Designing a minibinder against an immunity 22 family protein

The target is an immunity 22 family protein from Paeniclostridium sordellii, or possibly one domain of it.

Target sequence: MEDKNRVSLWLGNIKNQTELEDYIDCTYTEDGDFICSKFCSDFKIDSYEIDEDFIERYVLEKGSNSIDELLEGCSYYENIIPKFKKYIGTNKFYNTVVLIYNFKYENSIKHSNKFDYIECVSYED

Starting design, an 83-residue minibinder: REPIRVEVAVDGRPATLELPADADSETVDDVLGVQVTQLRRGRDVRVSLWSRANGFVSRRLPRPPSTSDVEKNGYRYRIRVLP

Backbone model:
């Protein structure tokens, strides 16, 4: 697939994991109708293009401006950290990481209230 | 309402958490060293696990009692939502 082995990264500042889950998780009505997440709505992501099992999302106890500290522990982090370093040279602190694996973000919206889209890179599984 | 009990095991190391039935919750389990987040999703429950050592795992489990087995990053997880 064209998006295989691509991972898209967002960084943000969220109070706790519960709020992050409410932002990321998609829901269903009582009738079984799908409701896309606020995250997908904010970034104009078609929910059919992503697999919820490939969304890694977490809030760190302490914020950081270091990509090493932000991404340590995520899937394939030793492979993707060096690739993301060329796109993160800011003084901005983040405590929240969202990664969508096997997905290339191509929309023009790069910033929303809580998150900044950083970049999409390849990873080796 | 009765609390929902969530049992978590990483590579066979179980921990059991009692979580509020009517509220989302966030707990750090000191034995496993993981953050456990439980969210009510209608009749289903979403359970998310995070630690730097074991990575991130999340599963939506159908109404209790229910179990999900997950293998990720070389670790085996068992997530159980108890009656």
């Amino acid at each position: 697939m064209e998006d295989k082995n691509r991972v898209s990264l967002w960084l943000g500042n969220i109070k706790n994991q519960t709020e992050l889950e409410d932002y990321i998780d998609c829901t269903y009505t009582e009738d079984g109708d799908f409701i896309c997440s606020k995250f997908c709505s904010d970034f104009k992501i078609d929910s059919y293009e992503i697999d919820e099992d490939f969304i890694e999302r977490y809030v760190l106890e302490k914020g950081s401006n270091s990509i090493d500290e932000l991404l340590e522990g995520c899937s394939y982090y030793e492979n993707i950290i060096p690739k993301f370093k060329k796109y993160i040279g800011t003084n901005k602190f983040y405590n929240t990481v969202v990664l969508i694996y096997n997905f290339k973000y191509e929309n023009s919206i790069k910033h929303s209230n809580k998150f900044d889209y950083i970049e999409c890179v390849s990873y080796e599984d | 309402r009765e609390p929902i009990r969530v049992e978590v095991a990483v590579d066979g190391r179980p921990a059991t958490l009692e979580l509020p039935a009517d509220a989302d919750s966030e707990t750090v389990d000191d034995v496993l060293g993981v953050q456990v987040t439980q969210l009510r999703r209608g009749r289903d429950v979403r359970v998310s696990l995070w630690s730097r050592a074991n990575g991130f795992v999340s599963r939506r489990l159908p109404r209790p009692p229910s179990t999900s087995d997950v293998e990720k990053n070389g670790y085996r997880y068992r997530i159980r939502v108890l009656p």

Every structure and binding outcome here comes from prediction, and none has been measured.

The starting design meets the target mainly through its strands. Binder Arg41 forms salt bridges with target Asp22 and Asp25, and binder Arg46 with target Asp25 and Glu52. Binder Arg59 and Lys72 pair with target Asp53 and Glu56, respectively. Binder Trp50 rests against target Tyr58 and Gly73, and binder Phe56 against target Glu56 and Arg57. The binder's Asp24, Glu26, Thr37, Leu39 and Ser48 lie along the target helix bearing Gln17, Thr18 and Glu21.

All replacements are in the binder. Each mutant is made from and compared with the working design, the best so far, and its changes are kept only if it improves on that design.

1. With R60K, predicted binding is stronger. In strand 6, binder Arg60 hydrogen-bonds to the backbone of target Cys26, whereas the shorter lysine only grazes that residue. Binder Asp24 also loses contact with target Thr18 and no longer sits near target Asp22, and binder Glu26 loses its bond to the target's Gln17 backbone. Separating two negative charges may help, but the contacts, mostly losses, offer no clear explanation. This mutant becomes the working design.

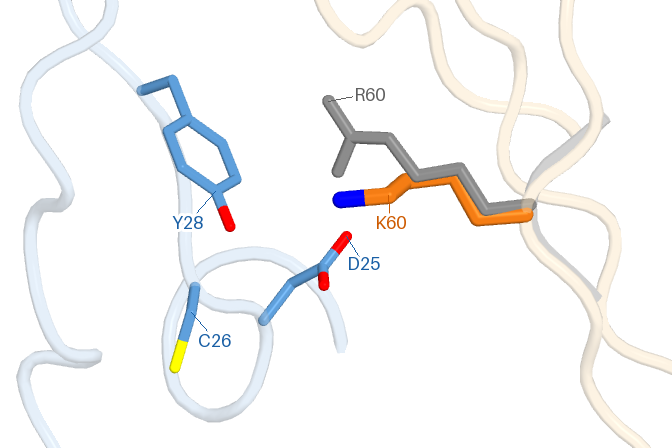
R60K beside target Asp25, Cys26 and Tyr28, with the old side chain gray, the new one orange and target residues blue. The close-ups each come from a single predicted structure, whose polar contacts are dashed; a bond that most other predictions lack is treated as absent in the text.

2. V34L is a poorer predicted binder. Neither valine nor the larger leucine makes lasting contact with the target from this position in strand 4. Binder Glu26 regains contact with target Gln17 and backbone hydrogen bonds to target Gln17 and Thr18, so the contacts do not explain the decline. Leucine favors strands less than valine does and might disturb the binder's own structure.

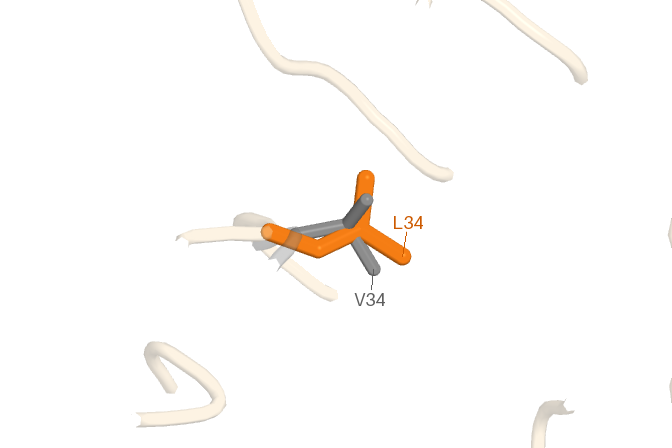
V34L, with no target residue near enough to be drawn.

3. The predicted effect of E26V is strongly negative. Binder Glu26, in strand 3, has no persistent target contact in the working design, yet the valine mutant cannot be placed reliably on the target. No specific lost interaction accounts for this. Even a position that looks idle in one model can be sensitive to replacement.

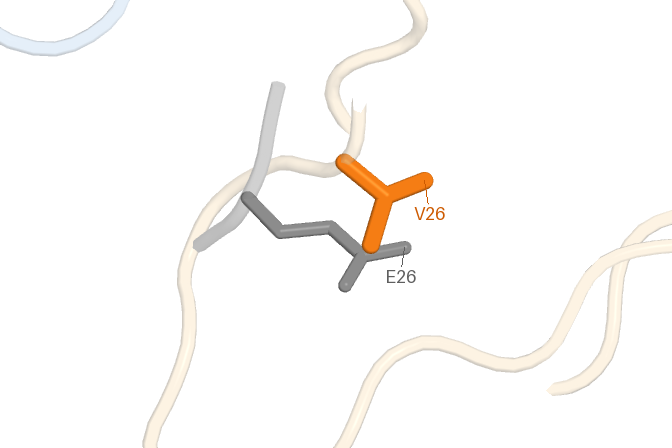
E26V overlaid on the earlier design's pose, with no target residue within drawing range.

4. S58L makes predicted binding much weaker. Binder Ser58, in strand 6, hydrogen-bonds to target Arg57, and with leucine the model finds no dependable binding arrangement. Leucine has no hydroxyl and needs considerably more room, which suggests that this site suits a small polar side chain.

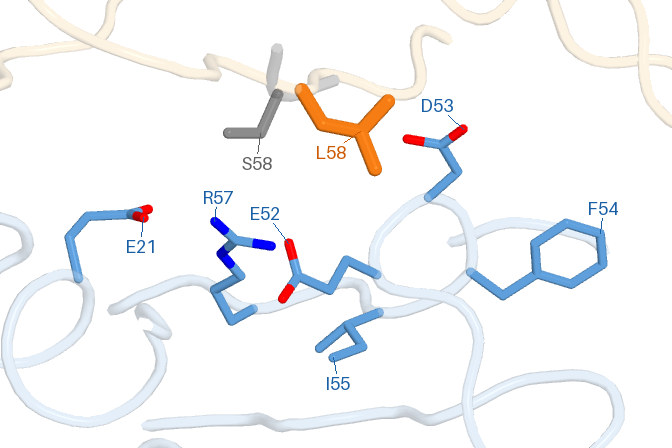
S58L with target Glu21, Glu52, Asp53, Phe54, Ile55 and Arg57.

5. W50E gives a far poorer predicted binder. From strand 5, binder Trp50 lays its broad ring against target Tyr58 and Gly73; glycine, lacking a side chain, lets a ring approach the backbone closely. The glutamate mutant has no well-defined position on the target. It probably suffers both from losing that flat surface and from bringing negative charge near target Glu72.

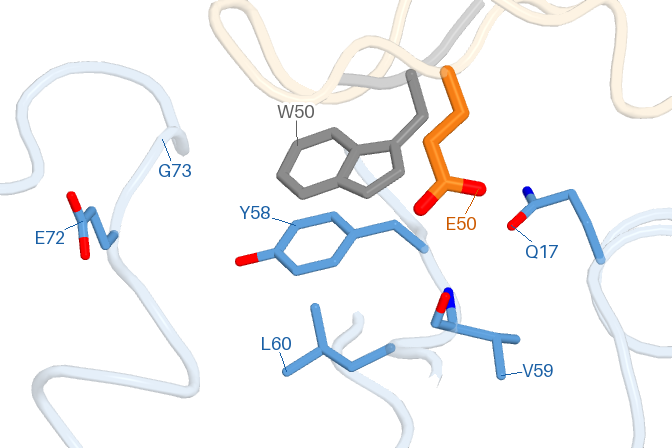
W50E overlaid on the earlier design's pose, with target residues including Tyr58, Glu72 and Gly73.

6. For K60F, the predicted effect is large and negative. Binder Lys60 makes only slight contact with target Cys26, but with phenylalanine the whole docking becomes uncertain. A rigid, uncharged ring may fit poorly here, or the positive charge may matter near this acidic target even without a steady salt bridge.

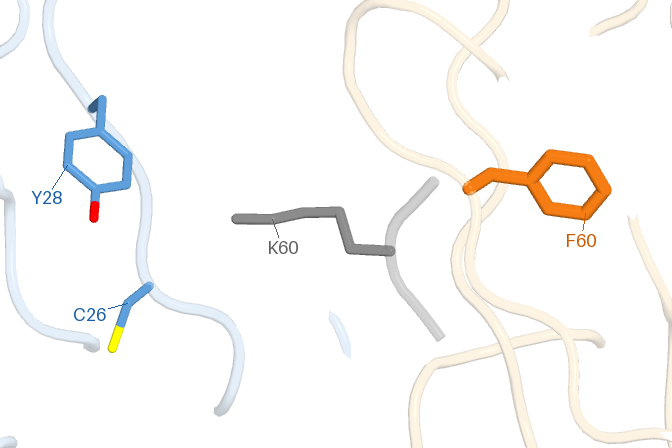
K60F overlaid on the earlier design's pose, next to target Cys26 and Tyr28.

7. Predicted binding is much weaker with R46S. Binder Arg46, in strand 5, lies against target Asp25 and forms salt bridges with both it and target Glu52, despite the like charge of target Arg57 nearby. Serine keeps none of these contacts, and binder Arg41 stops packing against target Asp25. Binder Lys60 gains a salt bridge to target Asp25 and a hydrogen bond to the target's Cys26 backbone, but these apparently cannot replace an arginine that spans two carboxylates.

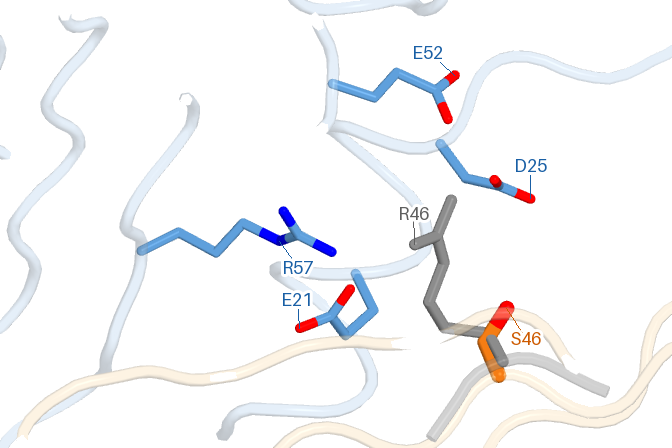
R46S among target Glu21, Asp25, Glu52 and Arg57.

8. T37I is a much poorer predicted binder. Binder Thr37, in strand 4, sits against target Gln17, while the isoleucine mutant yields no trustworthy model of the complex. Both side chains branch at the beta carbon, so the likelier difficulty is the added bulk or the missing hydroxyl beside a polar stretch of target helix.

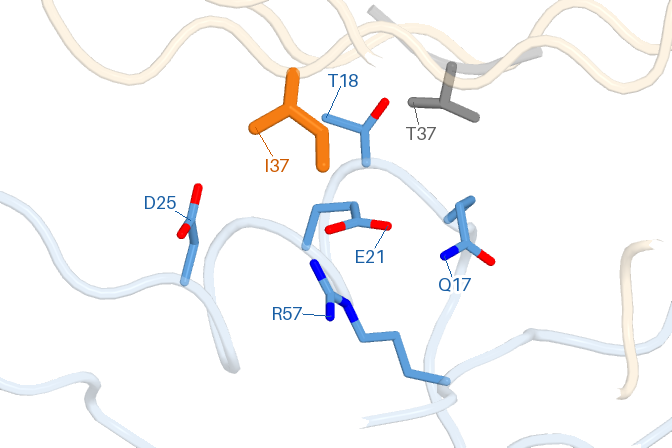
T37I overlaid on the earlier design's pose, with target residues including Gln17, Thr18 and Glu21.

9. S48N has a strongly negative predicted effect. Binder Ser48, in strand 5, hydrogen-bonds to target Glu21, and asparagine does too. The only contact lost is the packing of binder Arg41 against target Asp25, which hardly explains so large a decline. The bigger amide may shift the fit, so preserving a hydrogen bond is no guarantee that a replacement is tolerated.

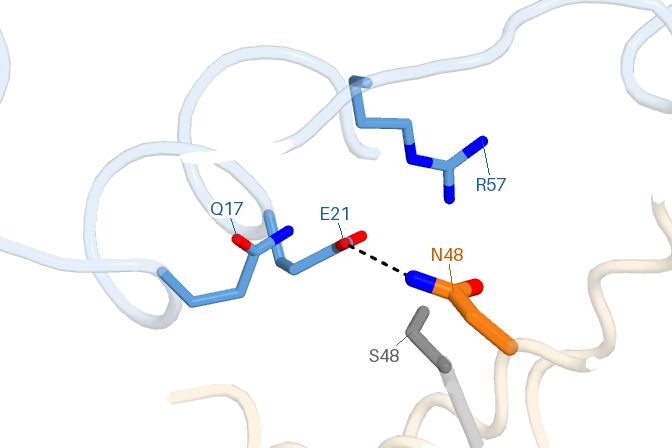
S48N with target Gln17, Glu21 and Arg57.

10. With T27S + R46M + F56V, predicted binding is far weaker. Beforehand, binder Thr27 in strand 3 brushes target Gln17 and Thr18, binder Arg46 bridges two acidic residues, and binder Phe56 in strand 6 covers target Glu56 and Arg57. Afterwards, no placement is convincing. Methionine offers length without charge and valine offers much less surface than a ring. The loss of Arg46 is a plausible cause given mutant 7, but the three effects cannot be separated.

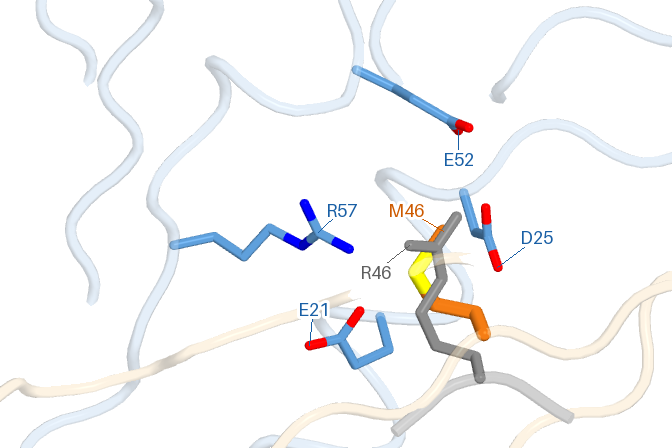
R46M overlaid on the earlier design's pose, with target Glu21, Asp25, Glu52 and Arg57.

11. K60I produces a far poorer predicted binder. The light touch of binder Lys60 on target Cys26 gives way to a complex that cannot be modelled with confidence. Since a branched aliphatic residue fares badly just as an aromatic one does, the position seems to prefer a long, flexible, positively charged side chain.

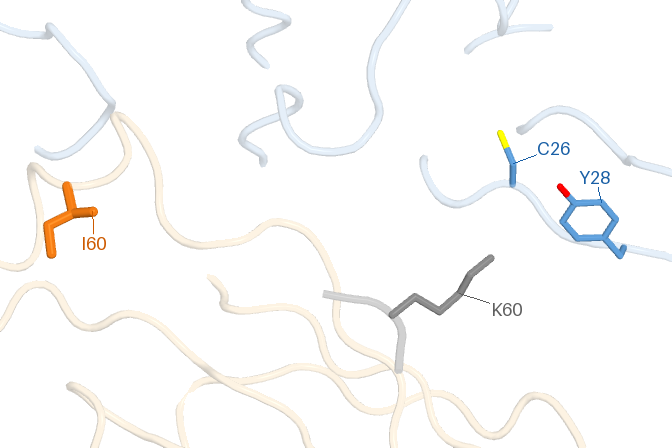
K60I overlaid on the earlier design's pose, beside target Cys26 and Tyr28.

12. The predicted effect of R46K + R52L + F56L is sharply negative. In the working design, binder Arg52 reaches from a loop to hydrogen-bond with the backbone of target Glu69 and Glu72, and also lies against the latter and forms a salt bridge with it. Leucine cannot supply those polar bonds. At binder position 46, lysine keeps the charge but has less scope for bridging two partners, and at 56 the ring is gone. The mutant's docking is unresolved, and no single replacement can be blamed.

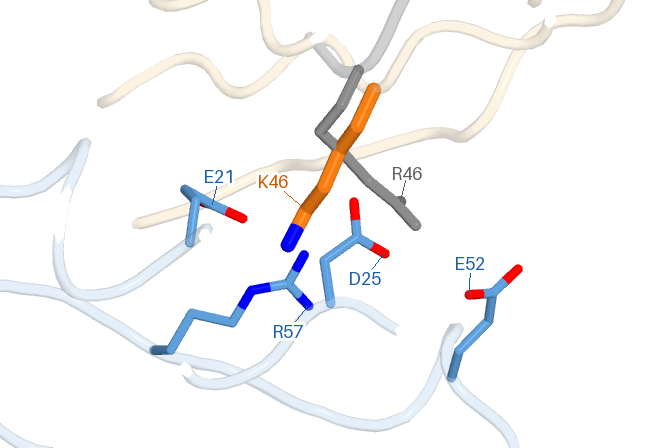
R46K overlaid on the earlier design's pose, among target Glu21, Asp25, Glu52 and Arg57.

13. W50E + R59M + K72R leaves predicted binding much weaker. Besides removing the tryptophan ring, it alters two salt-bridge partners: binder Arg59 in strand 6, paired with target Asp53, and binder Lys72 in strand 7, paired with target Glu56. Methionine gives up the charge, while arginine retains it. No reliable complex emerges, but W50E does that alone, so we learn little about the other two replacements.

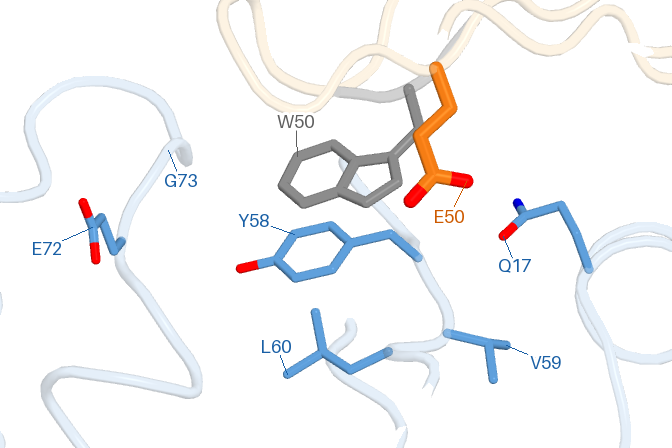
W50E overlaid on the earlier design's pose, near target residues including Tyr58, Leu60, Glu72 and Gly73.

14. S25W + R41F + S58L is a much poorer predicted binder, with no settled position on the target. Binder Ser25, in strand 3, just reaches target Thr18, and tryptophan is far bulkier. Binder Arg41, in strand 4, pairs with target Asp22 and Asp25, as phenylalanine cannot. However, S58L, which removes the hydroxyl that bonds to target Arg57, is already very damaging alone, so the cost of either new ring is unknown.

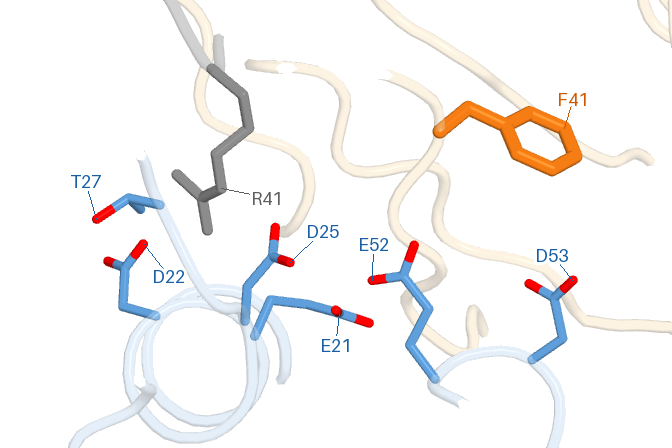
R41F overlaid on the earlier design's pose, with target residues including Glu21, Asp22 and Asp25.

15. For S25N + R52D + F56Y, predicted binding is far weaker, and the model cannot locate the binder with any certainty. Asparagine enlarges the side chain that skims target Thr18, and tyrosine adds a hydroxyl to the ring covering target Glu56 and Arg57. Aspartate puts a negative charge where binder Arg52 engages target Glu72 and the nearby backbone. That reversal is the most obvious chemical mismatch, though it is not tested alone.

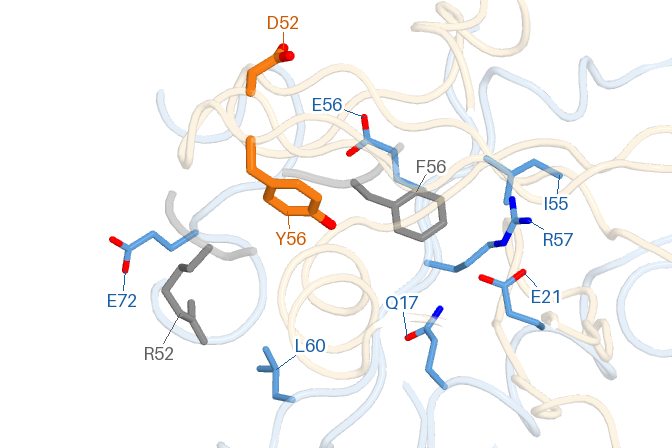
R52D and F56Y overlaid on the earlier design's pose, with target residues including Glu56, Arg57 and Glu72.

16. R41E has a large negative predicted effect. Binder Arg41 lies against target Asp25 and forms salt bridges with both it and target Asp22; with glutamate, no credible bound arrangement remains. This single replacement most likely turns attraction into repulsion, supporting a need for positive charge opposite these aspartates.

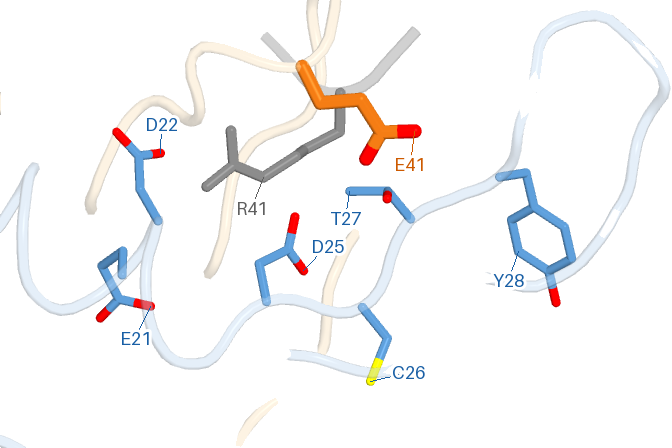
R41E with target residues including Glu21, Asp22 and Asp25.

17. D30N + K60R + Y77F is a better predicted binder. Where lysine only grazes target Cys26, the restored binder Arg60 hydrogen-bonds to its backbone and also rests against target Tyr28. Binder positions 30, in strand 3, and 77, in strand 8, make no lasting target contact before or after. D30N removes a negative charge, which may suit an acidic target, and Y77F removes a hydroxyl, which may affect the binder's own packing. Arginine alone cannot be credited, since lysine is preferred in mutant 1. All three replacements enter the working design.

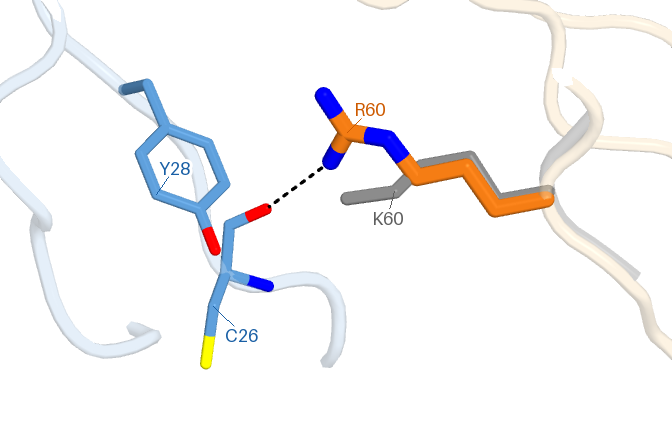
K60R beside target Cys26 and Tyr28.

Mutant 17 is the best design overall, and its predicted binding is much stronger than that of the starting design.

Final design: REPIRVEVAVDGRPATLELPADADSETVDNVLGVQVTQLRRGRDVRVSLWSRANGFVSRRLPRPPSTSDVEKNGYRFRIRVLP

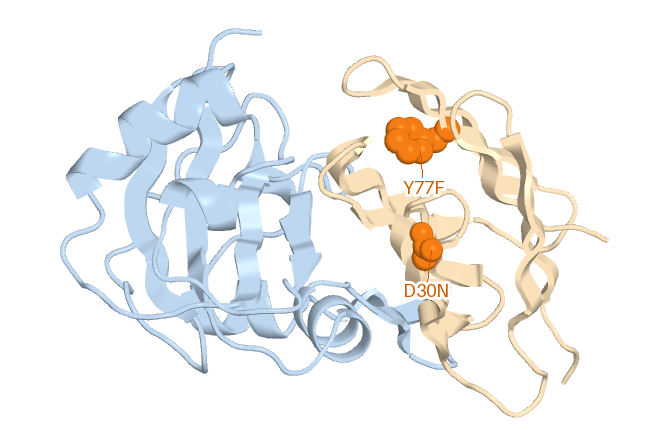
The whole final complex, with the target pale blue, the binder pale orange and side chains that differ from the start as orange spheres.

Because position 60 returns to arginine, the net change is just D30N + Y77F. The predicted gain over the start belongs to that pair, although their separate shares are unknown and their effect appears indirect. The final interface is modelled with confidence.

For this target, the predictions favor positive side chains opposite the acidic surface, above all binder Arg41 facing target Asp22 and Asp25, and binder Arg46 facing target Asp25 and Glu52. Binder position 60, near target Cys26, favors arginine or lysine, with the choice apparently depending on the rest of the sequence. The broad ring of binder Trp50 suits target Tyr58 and Gly73. Small hydroxyl-bearing residues are favored at binder Thr37, Ser48 and Ser58, opposite target Gln17, Glu21 and Arg57, respectively. The binder's Leu39, Arg52, Phe56, Arg59, Lys72 and Asn73 complete the interface, though none is tested alone.

The predictions argue against glutamate at binder positions 41 and 50, serine at 46, hydrophobic residues at 60, and larger side chains at 37, 48 and 58. They also favor keeping binder Glu26 and Val34 over the replacements tried, even though neither makes steady contact with the target in the final model.